The target was a thioesterase from Robbsia andropogonis.

Target sequence: MDAYGHVNNSMYFVYMDQLRILWLESLGLQRPVGQGPAVVNAFMNYRRQLIYPADIICTLYAKPPGRSSMNTRFDVRRQDQPDVVVSDGGATVVWTDYALGQSVPLPDALRARLPAPLA

Starting nanobody, numbered sequentially along the chain: DVQLVESGGGLVQPGGSLRLSCAASGRTVSRYTMGWFRQAPGKEREFVVAINRRGRIYDAVSLEGRFTISRDNAKNTVYLQINSLRPEDTAVYYCASSLGDLYYPRIYIIVYVYWGQGTLVTVSS

Computed backbone of the complex, before any changes:
Amino acid sequence: MDAYGHVNNSMYFVYMDQLRILWLESLGLQRPVGQGPAVVNAFMNYRRQLIYPADIICTLYAKPPGRSSMNTRFDVRRQDQPDVVVSDGGATVVWTDYALGQSVPLPDALRARLPAPLA
Amino acid sequence: DVQLVESGGGLVQPGGSLRLSCAASGRTVSRYTMGWFRQAPGKEREFVVAINRRGRIYDAVSLEGRFTISRDNAKNTVYLQINSLRPEDTAVYYCASSLGDLYYPRIYIIVYVYWGQGTLVTVSS
């Protein structure tokens, strides 16, 4: 919280990261030991200030994936003004073998839950 | 496994009406916040309307009340009634379901992470 009661810019990344973790956990993926998601890029655009306390809506969805990567999109709105985006962002996630530091294909179960590639 | 399947999209004339359906499985529509979003080509995903488990409706003021959400608990289905259709309403319409609520100090979050594949509505120009 800044000196004027505004939500700090870093908190929007906290919300985005939490939603991604919850979403991935909700899929119930069976993962090989030592493999999983790694965020390799994230961004946030701050359109309007948000003042504590706040009731908000957060959305998270994925774009069509690559072989080992997926791009997610995130936005934040107030519950009392749901047509106004307060902040939007995204992250690029690469499925990674952590010991080798190398990308691996997205699990089939995850790919099945993502949008199909555009024709 | 949560699945949302939208239907009822199609080509409509300006000034017409259309009713979209979202059949849910893997969760009960009366127990979660259910919503409709839309996305036009080249644009970001836009909130349209939502209904929470107690029946409170959240709507986009910029859409001027032309969009009405309802649900049929017996069919586990949510509907979007679209009236007075305009060419700018052309978009893919997505049904969404909340994961649940998150609480941070002084912050309350409704979380949307479950989405359907969408149904296309085209309003002729």
């Amino acid at each position: 919280m800044d000196a004027y009661g505004h939500v700090n810019n870093s908190m929007y990344f906290v919300y985005m990261d939490q939603l991604r973790i919850l979403w991935l956990e909700s899929l119930g993926l069976q993962r090989p030991v030592g493999q999983g998601p790694a965020v390799v890029n994230a961004f946030m655009n701050y359109r309007r200030q948000l003042i504590y306390p706040a009731d908000i809506i957060c959305t998270l969805y994925a774009k069509p994936p690559g072989r080992s990567s997926m791009n997610t999109r995130f936005d934040v709105r107030r519950q009392d003004q749901p047509d106004v985006v307060v902040s939007d962002g995204g992250a690029t996630v690469v499925w990674t073998d952590y010991a080798l530091g190398q990308s691996v294909p997205l699990p089939d179960a995850l790919r099945a839950r993502l949008p199909a590639p555009l024709a | 496994d949560v699945q949302l399947v939208e239907s009822g999209g199609g080509l409509v004339q300006p000034g017409g009406s259309l009713r979209l359906s979202c059949a849910a499985s893997g969760r009960t529509v009366s127990r979660y916040t259910m919503g409709w979003f839309r996305q036009a080509p080249g644009k970001e995903r836009e909130f349209v309307v939502a209904i929470n488990r107690r029946g409170r409706i959240y709507d986009a003021v910029s859409l001027e009340g032309r969009f009405t959400i309802s649900r049929d608990n017996a069919k586990n289905t949510v509907y979007l009634q679209i009236n007075s259709l305009r060419p700018e309403d052309t978009a893919v319409y997505y049904c969404a379901s909340s994961l649940g609520d998150l609480y941070y100090p002084r912050i309350y979050i409704i979380v949307y992470v479950y989405w359907g594949q969408g149904t296309l509505v085209t309003v002729s120009s």

All structures and outcomes reported here were predicted by computation rather than measured by experiment.

## Variant 1

Our model estimated that Arg106→Asp, Val113→Pro and Tyr114→Pro, all in the binder's CDR3, greatly diminished binding. Asp106 retained the arginine's contacts, but Pro113 exchanged target Leu60 for Leu19, and Pro114 lost the hydrogen bond to target Ser26. The adjacent prolines may have over-constrained the backbone. The starting design remained the incumbent.

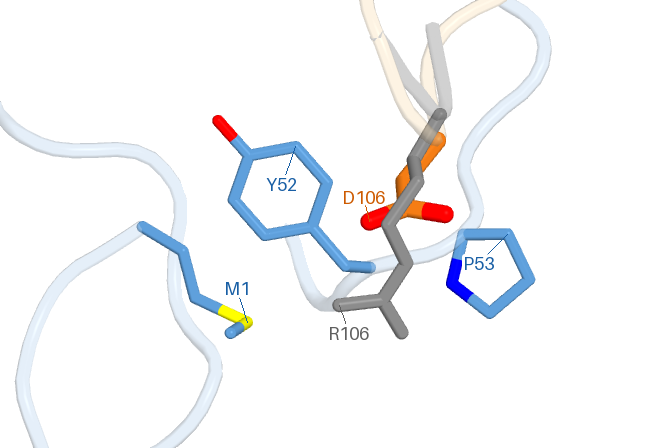
Arg106→Asp near target Tyr52 and Pro53, with the old side chain gray, the new one orange and target residues blue. These views use one predicted model apiece and draw its polar contacts as dashes; a bond that most other predictions lack is treated as absent in the text.

## Variant 2

When Tyr112→Asn and Tyr114→His were introduced, predicted binding was severely weakened. Tyr112 had rested against target Ile57 and Thr59 while pairing its backbone with Cys58 and Leu60. A small polar asparagine may suit that surface poorly, although no reliable pose emerged to show this.

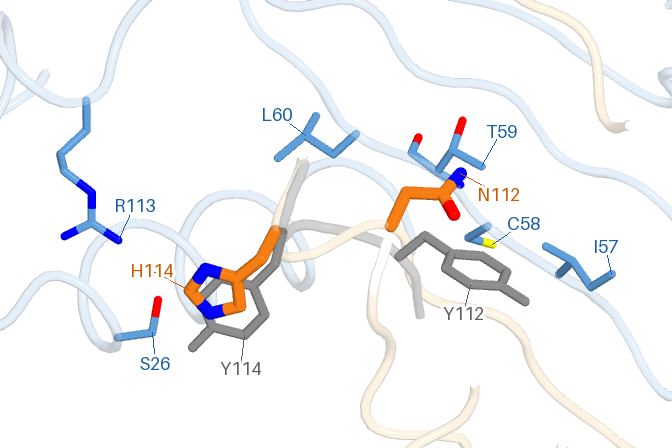
Tyr112→Asn and Tyr114→His, superimposed on the earlier pose, near target Ser26, Ile57 and Thr59.

## Variant 3

Tyr108→Phe with Val111→Glu appeared to impair modelled binding drastically, and the binder could not be placed with confidence. Val111 had contacted target Leu19, so burying a charge there was a likelier cause than losing the hydroxyl of binder Tyr108.

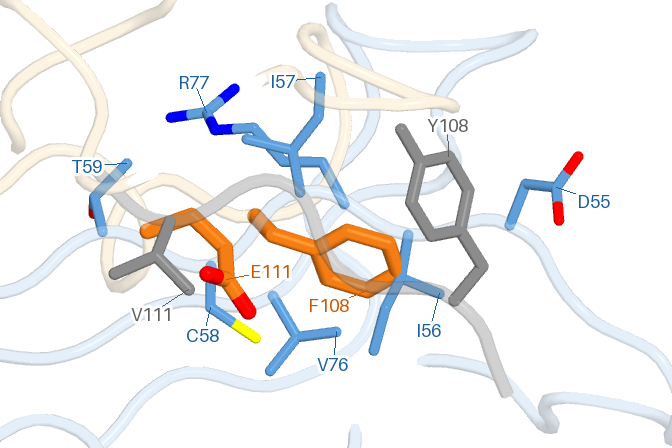
Tyr108→Phe and Val111→Glu, superimposed on the earlier pose, along target Asp55 to Thr59.

## Variant 4

Carrying Tyr104→Ser, Tyr112→Glu and Tyr114→Phe, the complex was predicted to be far less stable, and its geometry was uncertain. Tyr104 had covered target Val14 and Tyr15, Tyr112 had covered Ile57 and Thr59, and Tyr114 had bonded to Ser26. Disturbing any of these could have contributed.

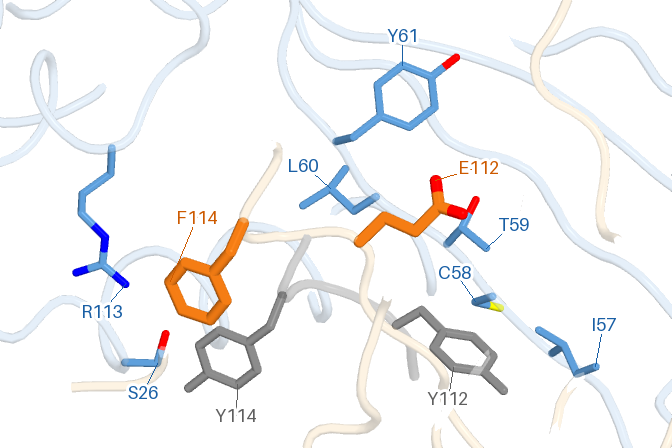
Tyr112→Glu and Tyr114→Phe, superimposed on the earlier pose, near target Ser26, Ile57 and Thr59.

## Variant 5

Following Ile109→Leu and Ile110→Thr, the nanobody was expected to bind about as tightly as the incumbent, which was retained. Leu109 still met target Tyr15, Ile56 and Cys58. Thr110 lost contact with target Gln79 but preserved the backbone hydrogen bonds to Ile56 and Cys58, suggesting that these mattered more.

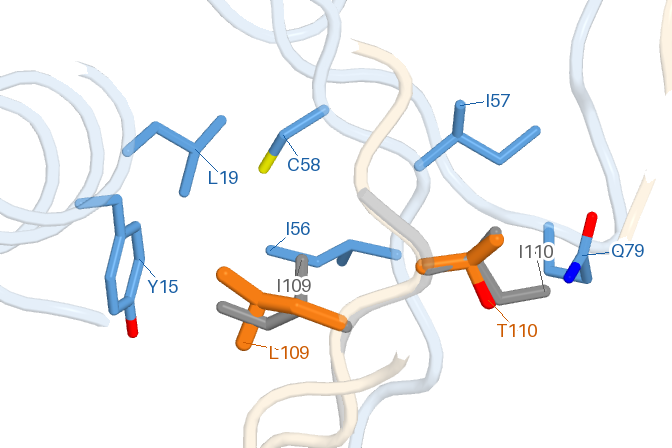
Ile109→Leu and Ile110→Thr among target Tyr15, Ile56, Cys58 and Gln79.

## Variant 6

The computed effect of Leu102→Tyr and Ile107→Thr was a stronger interaction, and both were carried forward. Tyr102 maintained the contact with target Leu22. Thr107 gave up target Tyr52 but hydrogen-bonded to Tyr15, as an isoleucine side chain cannot. That bond may have helped, although neither mutation was tested alone.

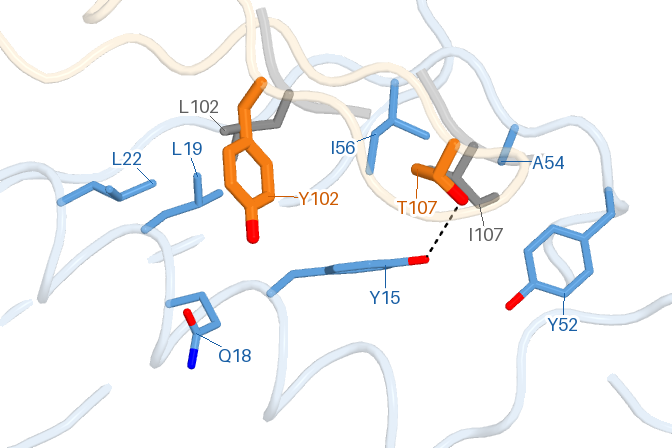
Leu102→Tyr and Ile107→Thr near target Tyr15, Leu22, Tyr52 and Ile56.

## Variant 7

Our model estimated that Leu99→Asn and Ile110→Pro sharply diminished binding, leaving no dependable pose. Proline lacks an amide hydrogen and probably disrupted the backbone pairing with target Ile56 and Cys58 that isoleucine and threonine had supported. Asn99 also replaced a nonpolar partner of target Leu22.

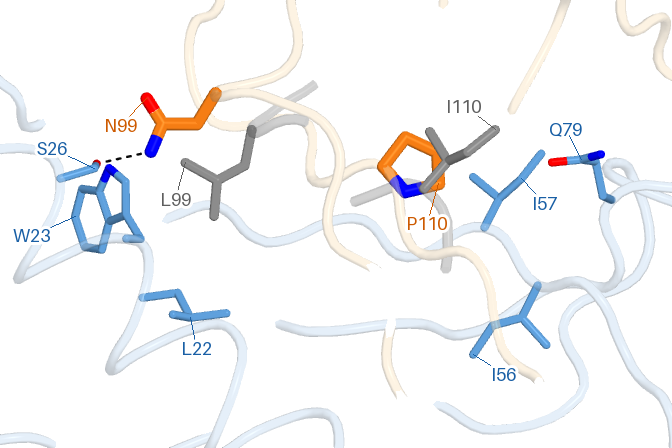
Leu99→Asn and Ile110→Pro near target Leu22, Trp23, Ile56 and Ile57.

## Variant 8

When Ile109→Phe, Tyr112→Phe and Val113→Ala were introduced, predicted binding improved, and this variant became the incumbent. The larger Phe109 reached target Leu19 in addition to Tyr15, Ile56 and Cys58. Phe112 kept the tyrosine's contacts, while Ala113 released target Leu60 but stayed against Trp23, which binder Leu99 now also touched. Together, the mutations plausibly fitted this hydrophobic surface better.

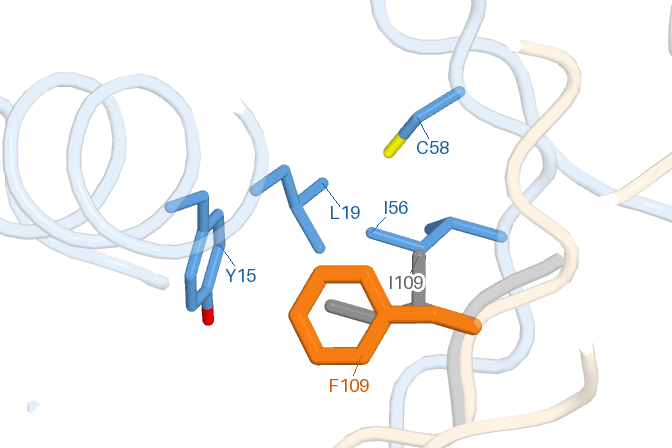
Ile109→Phe among target Tyr15, Leu19, Ile56 and Cys58.

## Variant 9

Leu99→Tyr with Tyr114→Arg appeared to impair modelled binding. Tyr99 gained a hydrogen bond to target Ser26 but left Leu22, while Arg114 lost its own position's bond to Ser26 and found no lasting partner. The new bond apparently did not compensate.

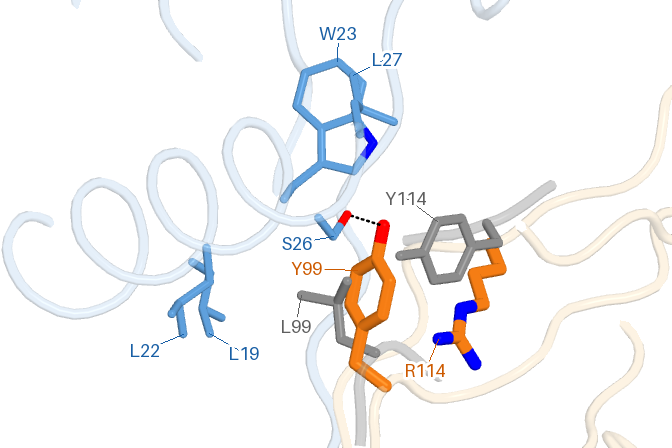
Leu99→Tyr and Tyr114→Arg beside target Leu22, Trp23 and Ser26.

## Variant 10

Carrying Tyr102→Leu and Arg106→Tyr, the modelled complex appeared about as stable as the incumbent, which stayed in place. Leu102 still met target Leu22, and Tyr106 kept both the contact with target Tyr52 and the backbone bond to Ala54. Neither position seemed to demand its previous side chain.

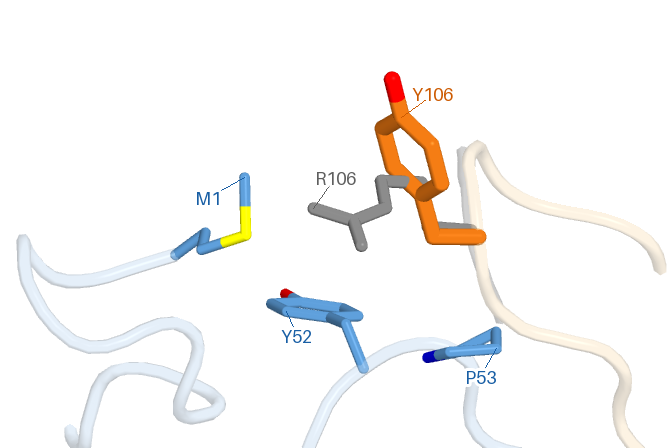
Arg106→Tyr near target Tyr52 and Pro53.

## Variant 11

Following Tyr58→His and Asp59→Glu in CDR2, together with Tyr104→His, expected affinity was essentially unchanged, and none was adopted. His58 traded target Ile57 for a hydrogen bond to the Gln79 backbone, and binder Glu59 remained peripheral. His104 exchanged packing against target Met11, Val14 and Tyr15 for a bond to Gln18. Polar gains may have balanced nonpolar losses.

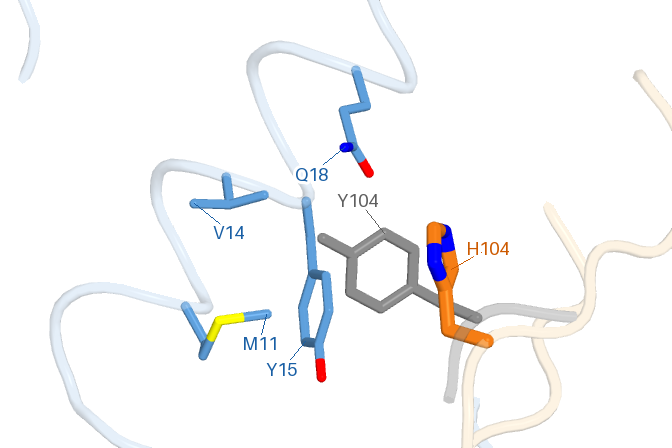
Tyr104→His beside target Met11, Val14, Tyr15 and Gln18.

## Variant 12

The computed effect of Tyr58→Leu and Leu99→Met was negligible, so the incumbent stood. Flexible, nonpolar Met99 preserved the contacts with target Leu22 and Trp23. Leu58 only grazed target Ile57 and Gln79, suggesting that the tyrosine's packing there contributed little.

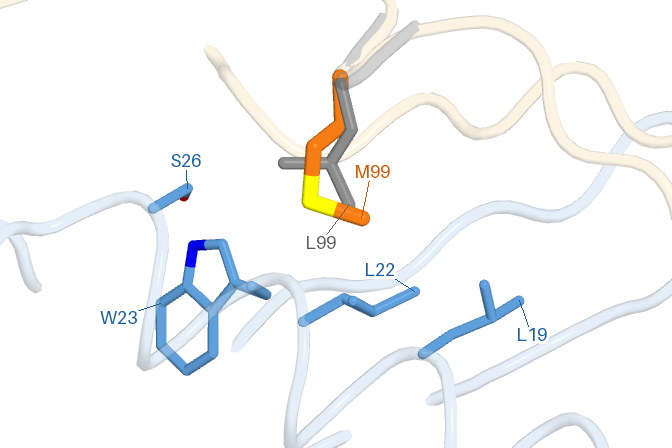
Leu99→Met beside target Leu22 and Trp23.

## Variant 13

Our model estimated that Leu99→Val, Arg106→Ile and Tyr114→His diminished binding. The shorter Val99 contacted target Ser26 instead of Trp23, and Ile106 lost the backbone bond to target Ala54. Either change could have been costly, whereas His114 preserved the hydrogen bond to Ser26.

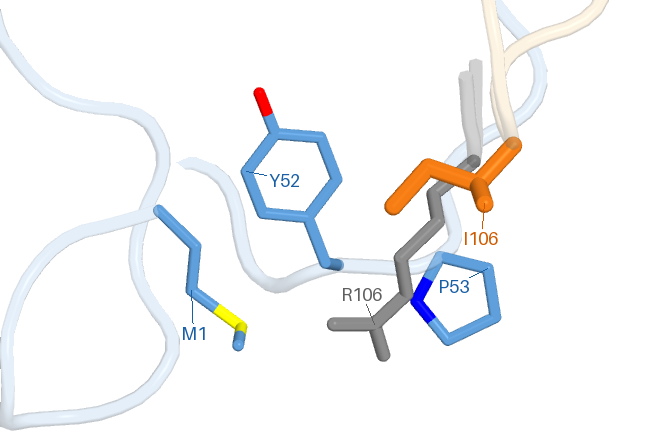
Arg106→Ile near target Tyr52 and Pro53.

## Variant 14

When Arg56→Asn and Phe112→Leu were introduced, predicted binding hardly changed, and neither was kept. Binder Arg56 had only brushed target Gln79. Leu112 lost target Thr59 but retained Ile57 and the backbone pairing, so an aromatic ring seemed dispensable here.

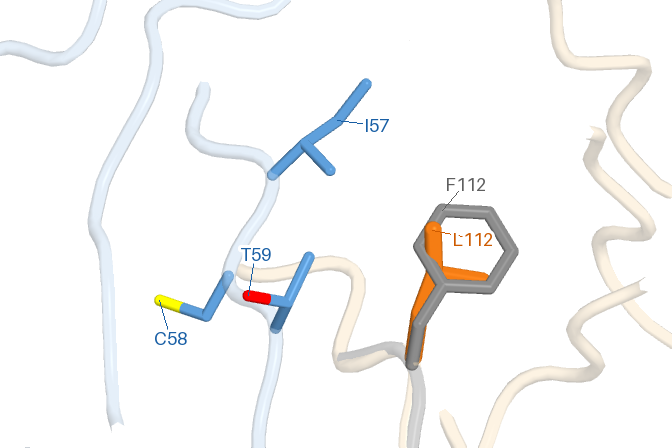
Phe112→Leu against target Ile57, Cys58 and Thr59.

## Variant 15

Tyr104→Pro with Phe112→Pro appeared to impair modelled binding severely, and no trustworthy arrangement was found. Pro112 probably interrupted backbone pairing with target Cys58 and Leu60, while Pro104 removed the ring that had covered target Met11, Val14 and Tyr15.

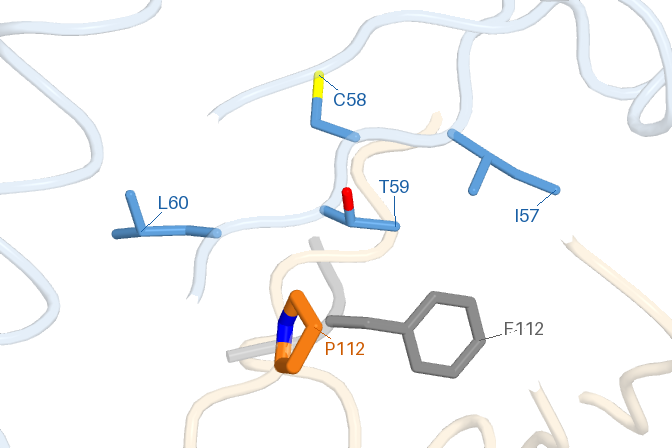
Phe112→Pro, superimposed on the earlier pose, along target Ile57 to Leu60.

## Variant 16

Carrying Tyr104→Arg and Tyr108→Arg, the complex was predicted to be more stable, and both mutations entered the incumbent. Arg104 kept contact with target Met11 and Tyr15 while hydrogen-bonding to Gln18, combining roles that tyrosine and histidine had filled separately. Binder Tyr102 also bonded to Gln18, although Thr107 lost its bond to Tyr15. Arg108 retained its backbone pairing and shifted from target Gln79 to Asp55, where its positive charge may have been favorable. The two contributions were not separated.

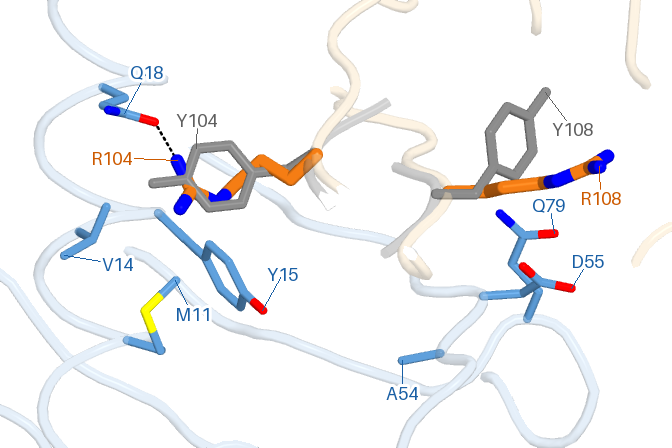
Tyr104→Arg and Tyr108→Arg near target Met11, Tyr15, Gln18 and Asp55.

## Variant 17

Following Arg106→Gly and Thr107→Ile, the nanobody was expected to bind about as tightly as the incumbent, which it did not replace. Gly106 surrendered packing against target Tyr52 and Pro53 but kept the backbone bond to Ala54. Ile107 reached target Tyr15 and Tyr52, perhaps offsetting the loss.

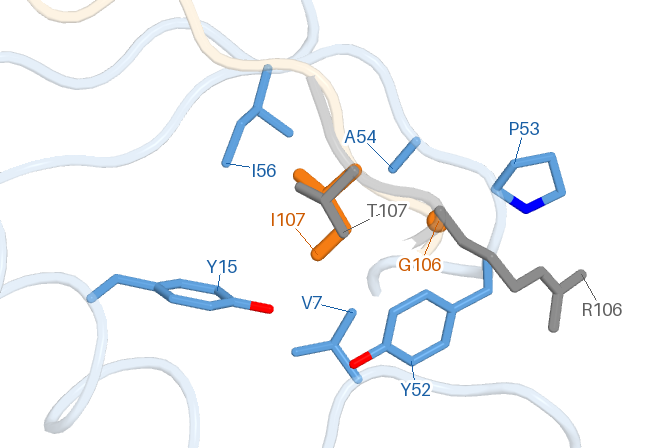
Arg106→Gly and Thr107→Ile near target Tyr15, Tyr52, Pro53 and Ala54.

## Variant 18

The computed effect of Arg106→Pro and Phe112→Leu was a weaker interaction. Pro106 still touched target Tyr52 and Pro53 but lost the backbone bond to Ala54, and binder Tyr102 disengaged from target Gln18. Because Leu112 kept its pairing and had been tolerated in variant 14, proline was the likelier cause.

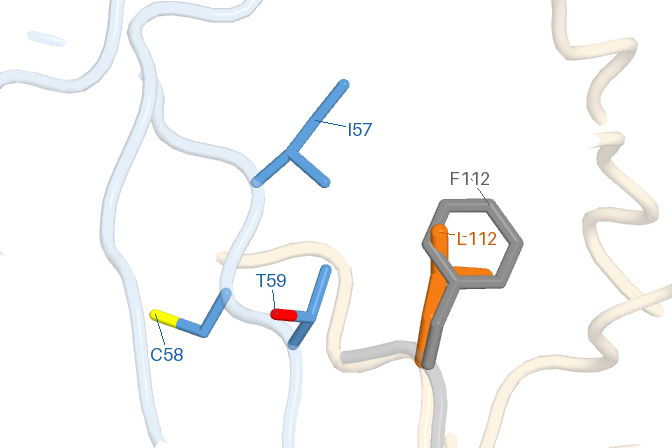
Phe112→Leu beside target Ile57, Cys58 and Thr59.

## The resulting design

Variant 16 was the best overall and was predicted to bind far better than the starting nanobody. It carried Leu102→Tyr, Tyr104→Arg, Ile107→Thr, Tyr108→Arg, Ile109→Phe, Tyr112→Phe and Val113→Ala.

Final sequence: DVQLVESGGGLVQPGGSLRLSCAASGRTVSRYTMGWFRQAPGKEREFVVAINRRGRIYDAVSLEGRFTISRDNAKNTVYLQINSLRPEDTAVYYCASSLGDYYRPRTRFIVFAYWGQGTLVTVSS

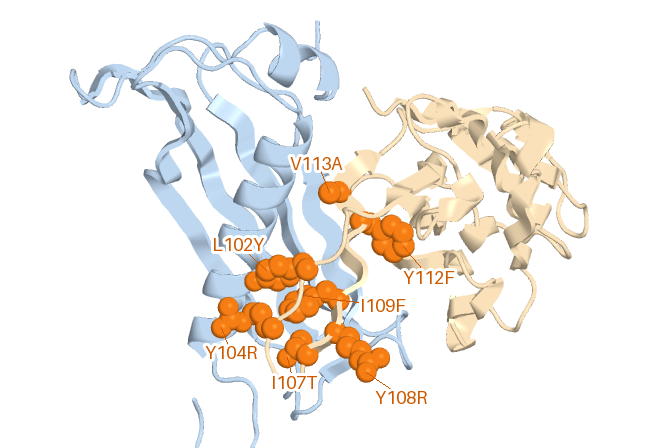
The final complex, with the target pale blue, the binder pale orange and side chains differing from the start as orange spheres.

The predictions favored a CDR3 that paired with the target strand from Ala54 to Leu60 through the backbones of binder positions 106, 108, 110 and 112. Their side chains had some freedom: arginine, tyrosine or glycine at 106, tyrosine or arginine at 108, isoleucine or threonine at 110, and an aromatic residue or leucine at 112. Unmutated framework residues, including Phe37, Arg45, Phe47 and Trp115, extended the interface.

Toward the target's helices, the preferred binder offered hydrophobic side chains to Tyr15, Leu19, Leu22 and Trp23: leucine or methionine at 99, phenylalanine at 109, valine at 111 and alanine at 113. Long side chains with polar tips complemented these, with binder Tyr102 and Arg104 bonding to target Gln18, and binder Tyr114 to target Ser26.

Since mutations always came in combination, these individual preferences remain inferences. With that caveat, the predictions favored keeping Tyr114 and avoiding glutamate at 111, asparagine or glutamate at 112 and, above all, proline in the segment that pairs with the target strand.